Biochemist: What surface does this 89-residue minibinder cover on its target, an HTH psq-type domain-containing protein from Bifidobacterium?

The target sequence is: MTIDKKVDCIKLAKAVVRQTRNDVLISKTQMTDIAVRCNRNRTTVSRALDTEDMTLSMWFASVSESEIDPLQLINEKIQEQSALADA

The starting binder is: NKKYTPKEILEKNPAAEDRGEALFFRFFIMLKALLEGDYSALSDSEIELVEEAAKLPGVEGAQFLLSELSKDLDRLLAEANAEINAAEQ

Structural biologist: A mostly helical surface, with a hydrophobic stretch that includes Trp59, Phe60, Leu71, Ile74 and Ile78, several charged residues, and a loop near the target's N-terminus. Every structure and outcome here is computed, with no experimental check.

Biochemist: The first mutant changes binder glutamate 21 to arginine and alanine 54 to methionine. Glu21 lies against target Ser57 and Phe60, hydrogen-bonding to the Ser57 backbone, while Ala54 grazes target Lys6. What would you anticipate for binding?

Structural biologist: A predicted decline, so the starting design remains the current lead. The mutant cannot be placed reliably on the target, and neither substitution can be blamed separately.

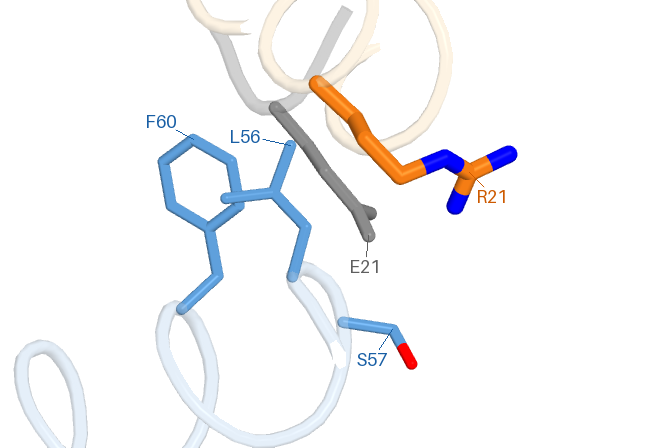
Glutamate 21 to arginine near target Leu56, Ser57 and Phe60, with the old side chain gray, the new one orange and target residues blue. Here and below, any dashes link polar atoms that lie close in one sampled model; the text counts only contacts that most of the models share.

Biochemist: Take lysine 7 to tyrosine with phenylalanine 24 to methionine. Lys7 forms a salt bridge with target Glu67, and Phe24 nestles among target Trp59, Phe60, Pro70, Leu71 and Ile74. Gain, loss, or wash?

Structural biologist: A computed loss, with no trustworthy binding arrangement. Removing the charge pair or the aromatic ring could each explain it.

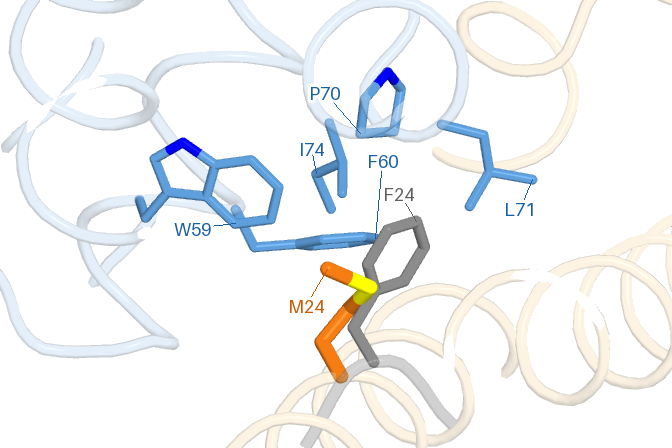
Phenylalanine 24 to methionine among target Trp59, Phe60, Pro70, Leu71 and Ile74.

Biochemist: Leu10, in the binder's first helix, has no consistent contact with the target. Would leucine 10 to phenylalanine tighten or loosen the grip?

Structural biologist: Tighten it greatly, by prediction, and this becomes the current lead. Phe10 reaches target Phe60, so the larger ring probably adds aromatic packing where leucine falls short. Elsewhere, binder Lys7 switches its salt bridge from target Glu67 to Glu65.

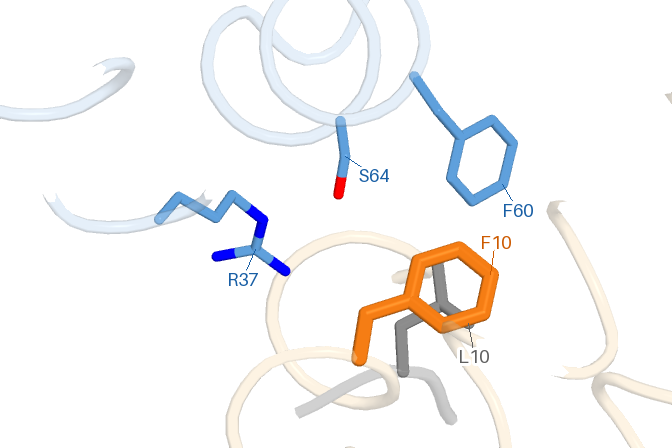
Leucine 10 to phenylalanine beside target Arg37, Phe60 and Ser64.

Biochemist: In that design, binder Phe28 rests on target Ile74, and binder Ala62 on target Ile78. What do you expect from phenylalanine 28 to valine with alanine 62 to leucine?

Structural biologist: A steep decline in predicted binding, and the binder's placement becomes uncertain. Valine may leave a hollow, or leucine may crowd a spot suited to a methyl group, but their effects are entangled.

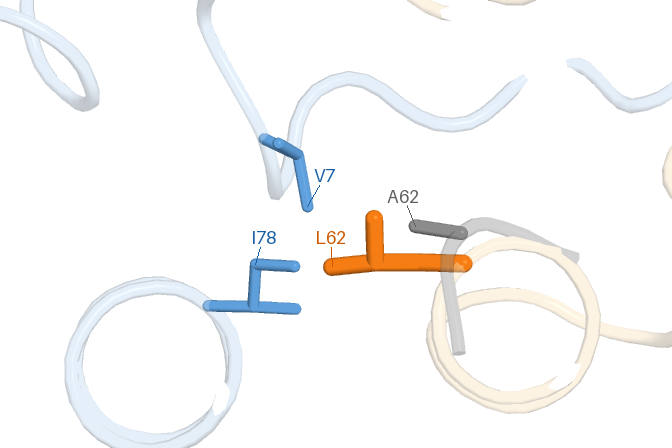
Alanine 62 to leucine near target Val7 and Ile78, with the mutant overlaid on the earlier design's pose.

Biochemist: A quick check on lysine 7 to leucine alone, where the lysine touches target Glu67 and pairs with Glu65: gain, loss, or wash?

Structural biologist: A large predicted loss. There is no dependable complex to inspect, but a hydrophobic side chain presumably cannot replace a positive charge beside two glutamates.

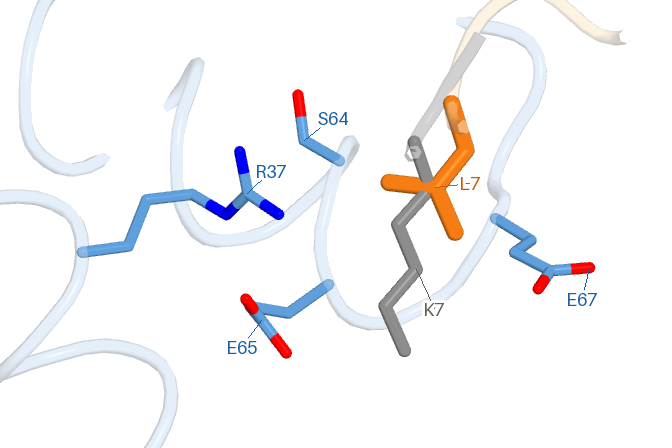
Lysine 7 to leucine near target Arg37, Ser64, Glu65 and Glu67.

Biochemist: On the binder's second helix, Phe25 contacts target Leu56, and Leu35 contacts target Val7 and Cys9. Would phenylalanine 25 to glutamate plus leucine 35 to glutamine tighten or loosen the hold?

Structural biologist: Tighten it substantially, the prediction says, and both enter the current lead. Glu25 still touches target Leu56, while Gln35 meets target Asp8 and hydrogen-bonds to the Cys9 backbone. Binder Leu31 also regains target Cys9, and binder Val59 and Ala62 settle against target Val7. An amide plausibly suits that available backbone, though the credit belongs to the pair.

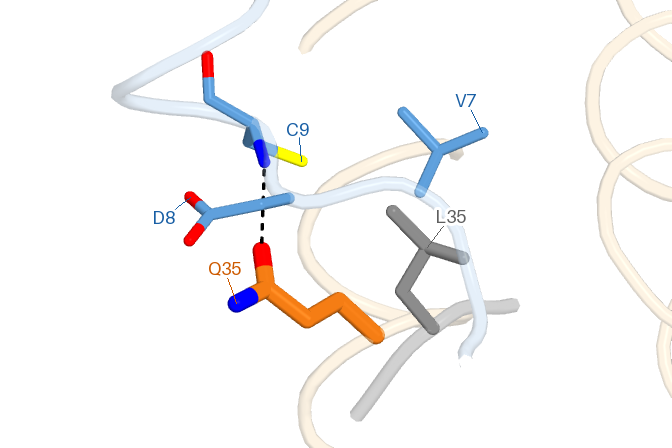
Leucine 35 to glutamine beside target Val7, Asp8 and Cys9.

Biochemist: Glu11, on the binder's first helix, makes a salt bridge with target Arg37 but sits near the negative charge of target Glu65. What would you anticipate from glutamate 11 to aspartate?

Structural biologist: A modelled improvement, carried into the current lead. Asp11 keeps the bridge and is no longer close to Glu65. The shorter side chain probably eases repulsion, even though binder Lys7 now lies near the positive charge of target Arg37.

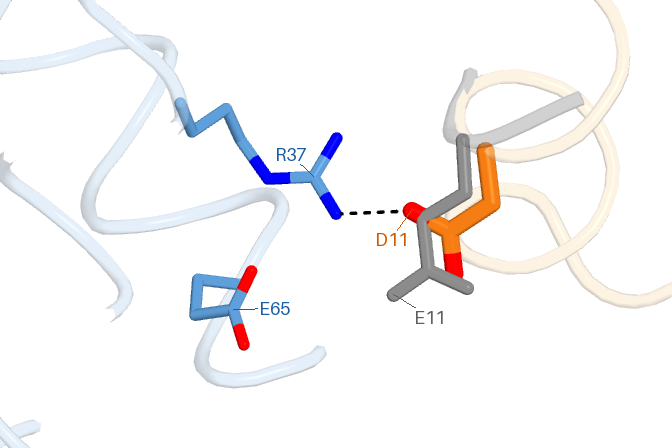
Glutamate 11 to aspartate with target Arg37 and Glu65.

Biochemist: Gln63, in the binder's fourth helix, only brushes target Asn75, Ile78 and Gln79. Is glutamine 63 to lysine a gain, loss, or wash?

Structural biologist: A predicted wash, so glutamine stays. Lys63 leans on target Gln79, but this apparently peripheral contact gives its charge no acidic partner.

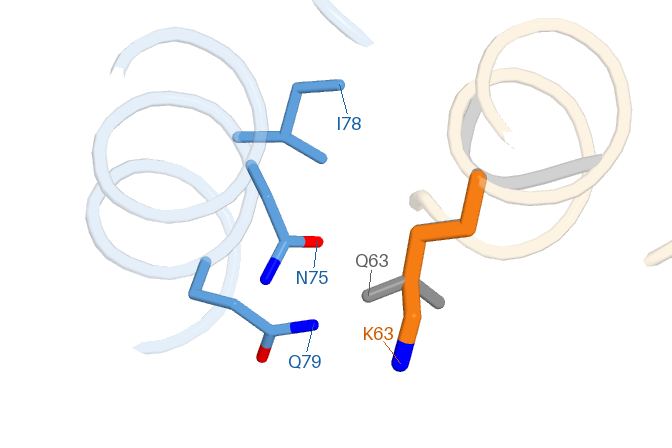
Glutamine 63 to lysine near target Asn75, Ile78 and Gln79.

Biochemist: Binder Glu21 now lies across target Leu56, Ser57 and Phe60. Would glutamate 21 to leucine strengthen or weaken binding?

Structural biologist: Likely neither, going by the prediction, and the current lead stands. Leu21 covers the same residues, suggesting that the contact does not depend on a carboxylate.

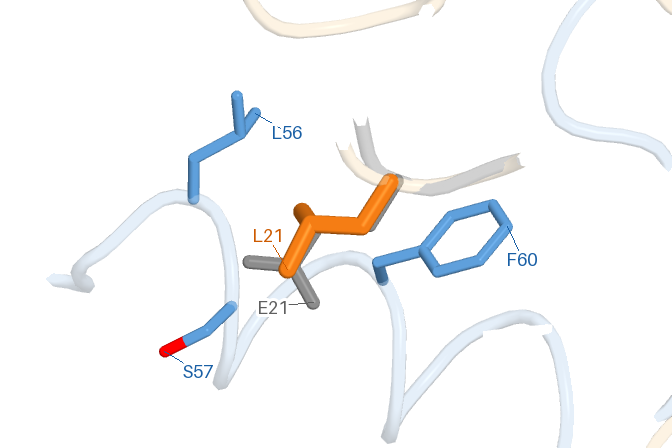
Glutamate 21 to leucine against target Leu56, Ser57 and Phe60.

Biochemist: And what do you expect from glutamine 35 to valine? The glutamine touches target Asp8 and bonds to the Cys9 backbone.

Structural biologist: Essentially no computed change, so Gln35 is kept. Val35 gives up the hydrogen bond and sits against target Val7 and Cys9. Nonpolar contact may compensate, which cautions against crediting the earlier gain to that bond alone.

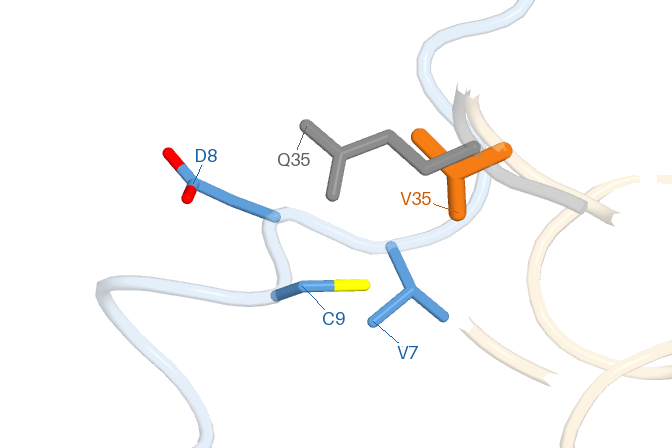
Glutamine 35 to valine beside target Val7, Asp8 and Cys9.

Biochemist: Binder Lys7 lies along target Glu65 and Glu67, with Arg37 nearby. Lysine 7 to histidine: gain, loss, or wash?

Structural biologist: A loss, as modelled. His7 keeps Glu67 but loses Glu65, and backbone hydrogen bonds from binder Ala54 and Leu56 to target Lys6 disappear. Shorter and mostly uncharged, histidine seems a poorer match for the acidic patch.

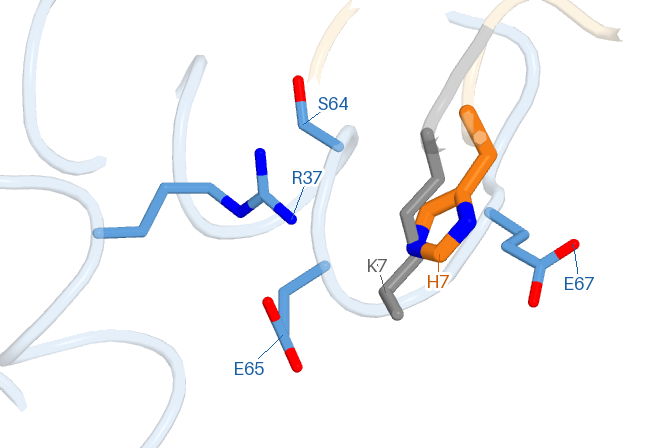
Lysine 7 to histidine near target Arg37, Ser64, Glu65 and Glu67.

Biochemist: Binder Gly20 hardly reaches target Phe60, while binder Leu66 presses against target Ile74 and Asn75. Would glycine 20 to arginine with leucine 66 to valine tighten or loosen the grip?

Structural biologist: Loosen it sharply, in the prediction. Arg20 contacts target Phe60 and hydrogen-bonds to Ser64, but Val66 merely skims target Leu71, Ile74 and Ile78. Binder Phe10 also comes away from Phe60, and binder Lys7 from target Glu65. Arginine may displace its neighbors, valine may be too short, or both.

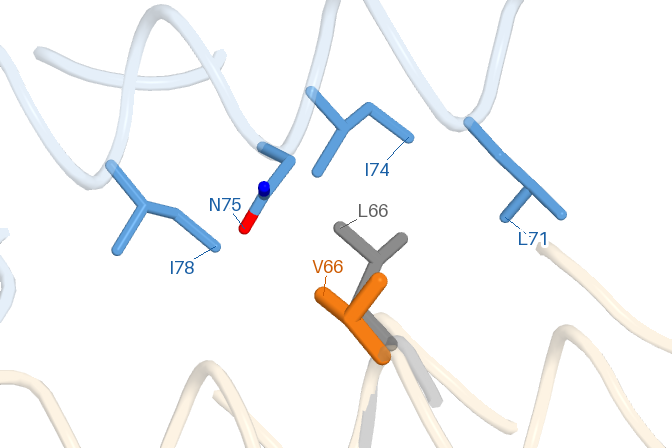
Leucine 66 to valine near target Leu71, Ile74, Asn75 and Ile78.

Biochemist: What would you anticipate from glutamate 21 to arginine by itself, given that the glutamate rests on target Leu56, Ser57 and Phe60?

Structural biologist: Essentially no predicted change, and it is not adopted. Arg21 keeps those contacts, so either charge seems acceptable. That does not prove binder Met54 causes the first mutant's decline, because the surrounding design differs.

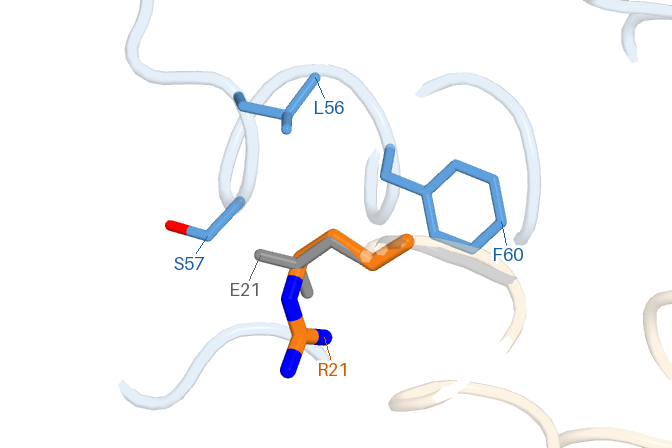
Glutamate 21 to arginine against target Leu56, Ser57 and Phe60.

Biochemist: Now glutamate 21 to methionine, on that same patch, with alanine 54 to lysine. Ala54, in the binder's third helix, hydrogen-bonds through its backbone to target Lys6. Gain, loss, or wash?

Structural biologist: A computed wash, leaving the current lead unchanged. Met21 touches the same residues as glutamate, while Lys54 only grazes target Lys6. That backbone bond appears dispensable.

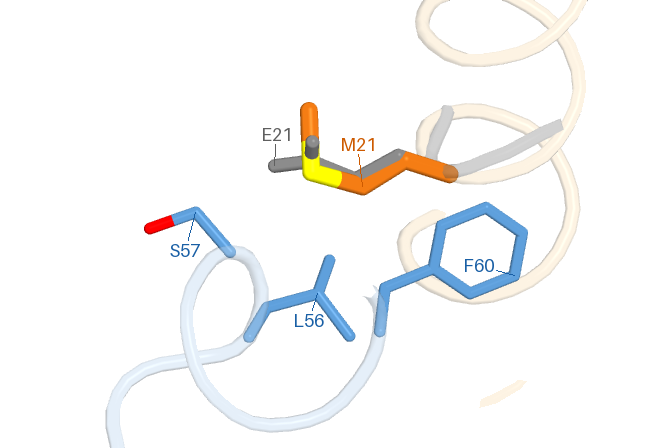
Glutamate 21 to methionine against target Leu56, Ser57 and Phe60.

Biochemist: Binder Leu31 meets target Cys9, and binder Leu69 meets target Leu71. Would leucine 31 to phenylalanine with leucine 69 to glutamine make binding tighter or looser?

Structural biologist: Looser, by prediction. Yet Phe31 spreads across target Val7, Cys9, Leu12 and Ile78, and Gln69 still touches Leu71, so the contacts offer no clear explanation. A crowded ring or a polar amide against leucine could be responsible.

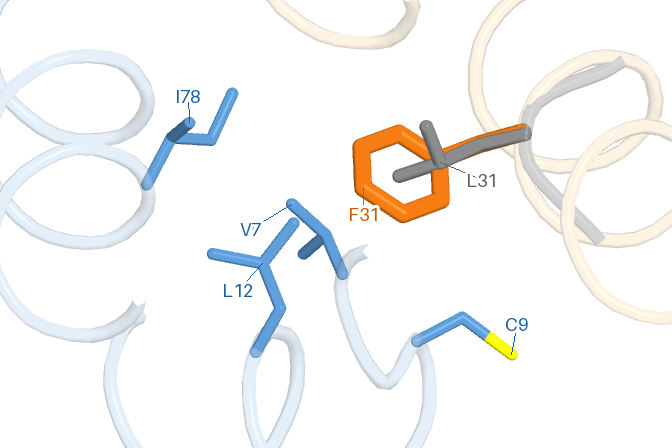
Leucine 31 to phenylalanine among target Val7, Cys9, Leu12 and Ile78.

Biochemist: Glu17, on the binder's second helix, touches target Phe60 and forms a salt bridge with Arg37. What outcome do you expect for glutamate 17 to phenylalanine?

Structural biologist: About the same predicted binding, so glutamate remains. Phe17 lies against target Arg37, Phe60 and Ala61, while binder Lys7 gains a salt bridge to target Glu65. These contacts may offset the lost charge pair.

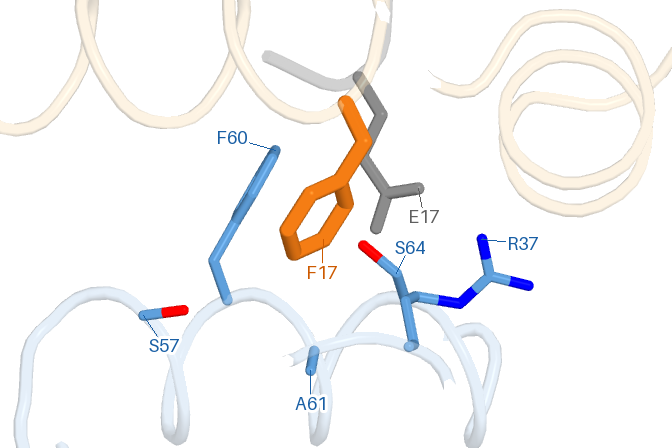
Glutamate 17 to phenylalanine near target Arg37, Ser57, Phe60, Ala61 and Ser64.

Biochemist: A quick check on phenylalanine 24 to tryptophan, where the ring sits among target Trp59, Phe60, Pro70, Leu71 and Ile74: gain, loss, or wash?

Structural biologist: A modelled wash, and Phe24 stays. Trp24 has the same partners, and extra contacts nearby, such as binder Phe28 with target Trp59, bring no clear benefit. The site seems to accommodate either aromatic side chain.

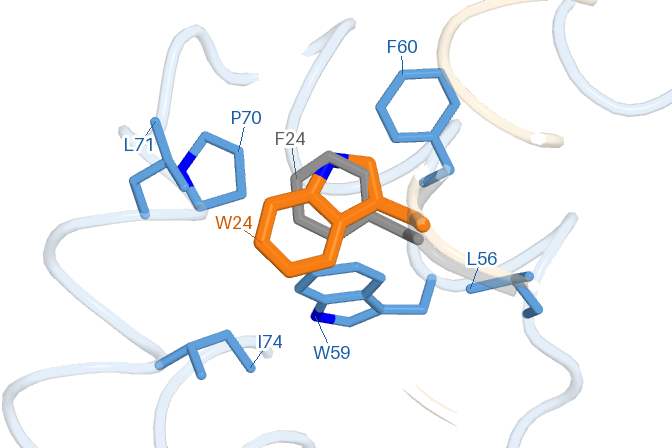
Phenylalanine 24 to tryptophan among target Leu56, Trp59, Phe60, Pro70, Leu71 and Ile74.

Biochemist: Would glutamine 63 to threonine tighten or loosen the hold, given the glutamine's faint contact with target Asn75, Ile78 and Gln79?

Structural biologist: Likely neither, as computed, so the current lead holds. Thr63 hydrogen-bonds to target Gln79, but such a bond may do little more than replace one with water.

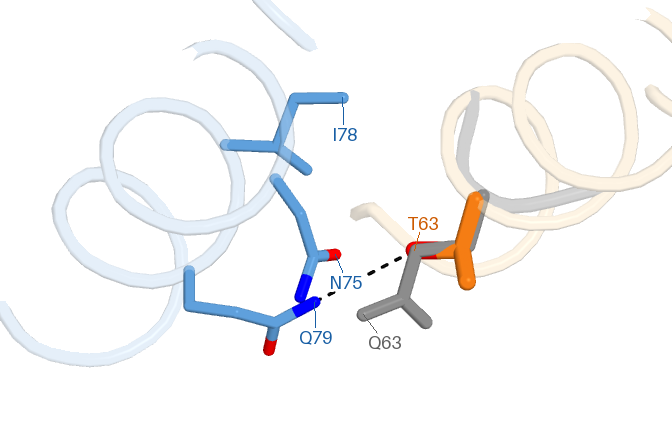
Glutamine 63 to threonine near target Asn75, Ile78 and Gln79.

Biochemist: Binder Asp11 has its salt bridge with target Arg37. What would you anticipate from aspartate 11 to tyrosine?

Structural biologist: A predicted decline. Tyr11 scarcely contacts Arg37, and the missing bridge is the likely cost. Binder Lys7 picks up a salt bridge to target Glu67 and a hydrogen bond to the Glu65 backbone, apparently without making up the difference.

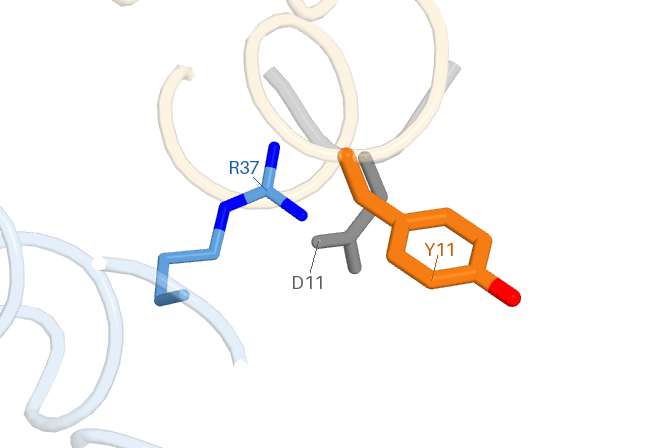
Aspartate 11 to tyrosine beside target Arg37.

Biochemist: Which design comes out best overall?

Structural biologist: The one combining leucine 10 to phenylalanine, glutamate 11 to aspartate, phenylalanine 25 to glutamate and leucine 35 to glutamine. Its predicted binding is far better than that of the starting design, and its interface is modelled with confidence.

Its sequence is: NKKYTPKEIFDKNPAAEDRGEALFERFFIMLKALQEGDYSALSDSEIELVEEAAKLPGVEGAQFLLSELSKDLDRLLAEANAEINAAEQ

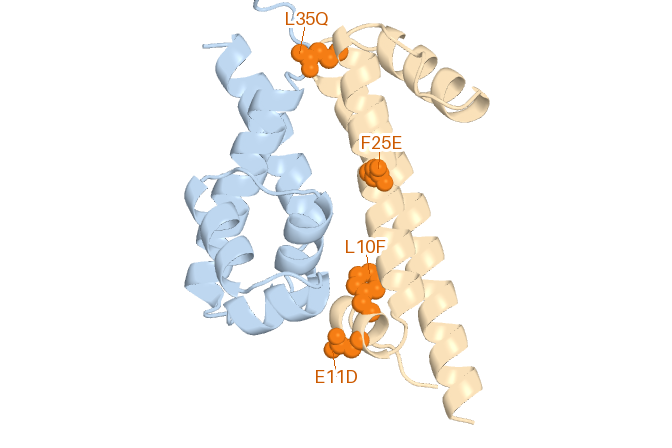
The whole final complex, with the target pale blue, the binder pale orange and side chains that differ from the start as orange spheres.

Biochemist: So what does this target want from a binder?

Structural biologist: The predictions favor aromatic side chains around target Phe60: phenylalanine at binder position 10, and phenylalanine or tryptophan at 24. Beside them, they favor matched charges, with lysine at 7 facing target Glu65 and Glu67, and a short acid at 11 facing target Arg37. Binder Phe28, Leu31, Ala62, Leu66 and Leu69 continue the hydrophobic face, though the case for keeping each comes from paired substitutions. Glu25 and Gln35 are favored together, with valine serving about equally at 35. Binder positions 17, 21 and 63 accept quite different side chains without predicted gain.

What the predictions discourage is removing the charge at binder position 7 or 11. Less certainly, they also argue against adding bulk at 20, 31 or 62, shrinking 28 or 66, losing the ring at 24, or making 69 polar.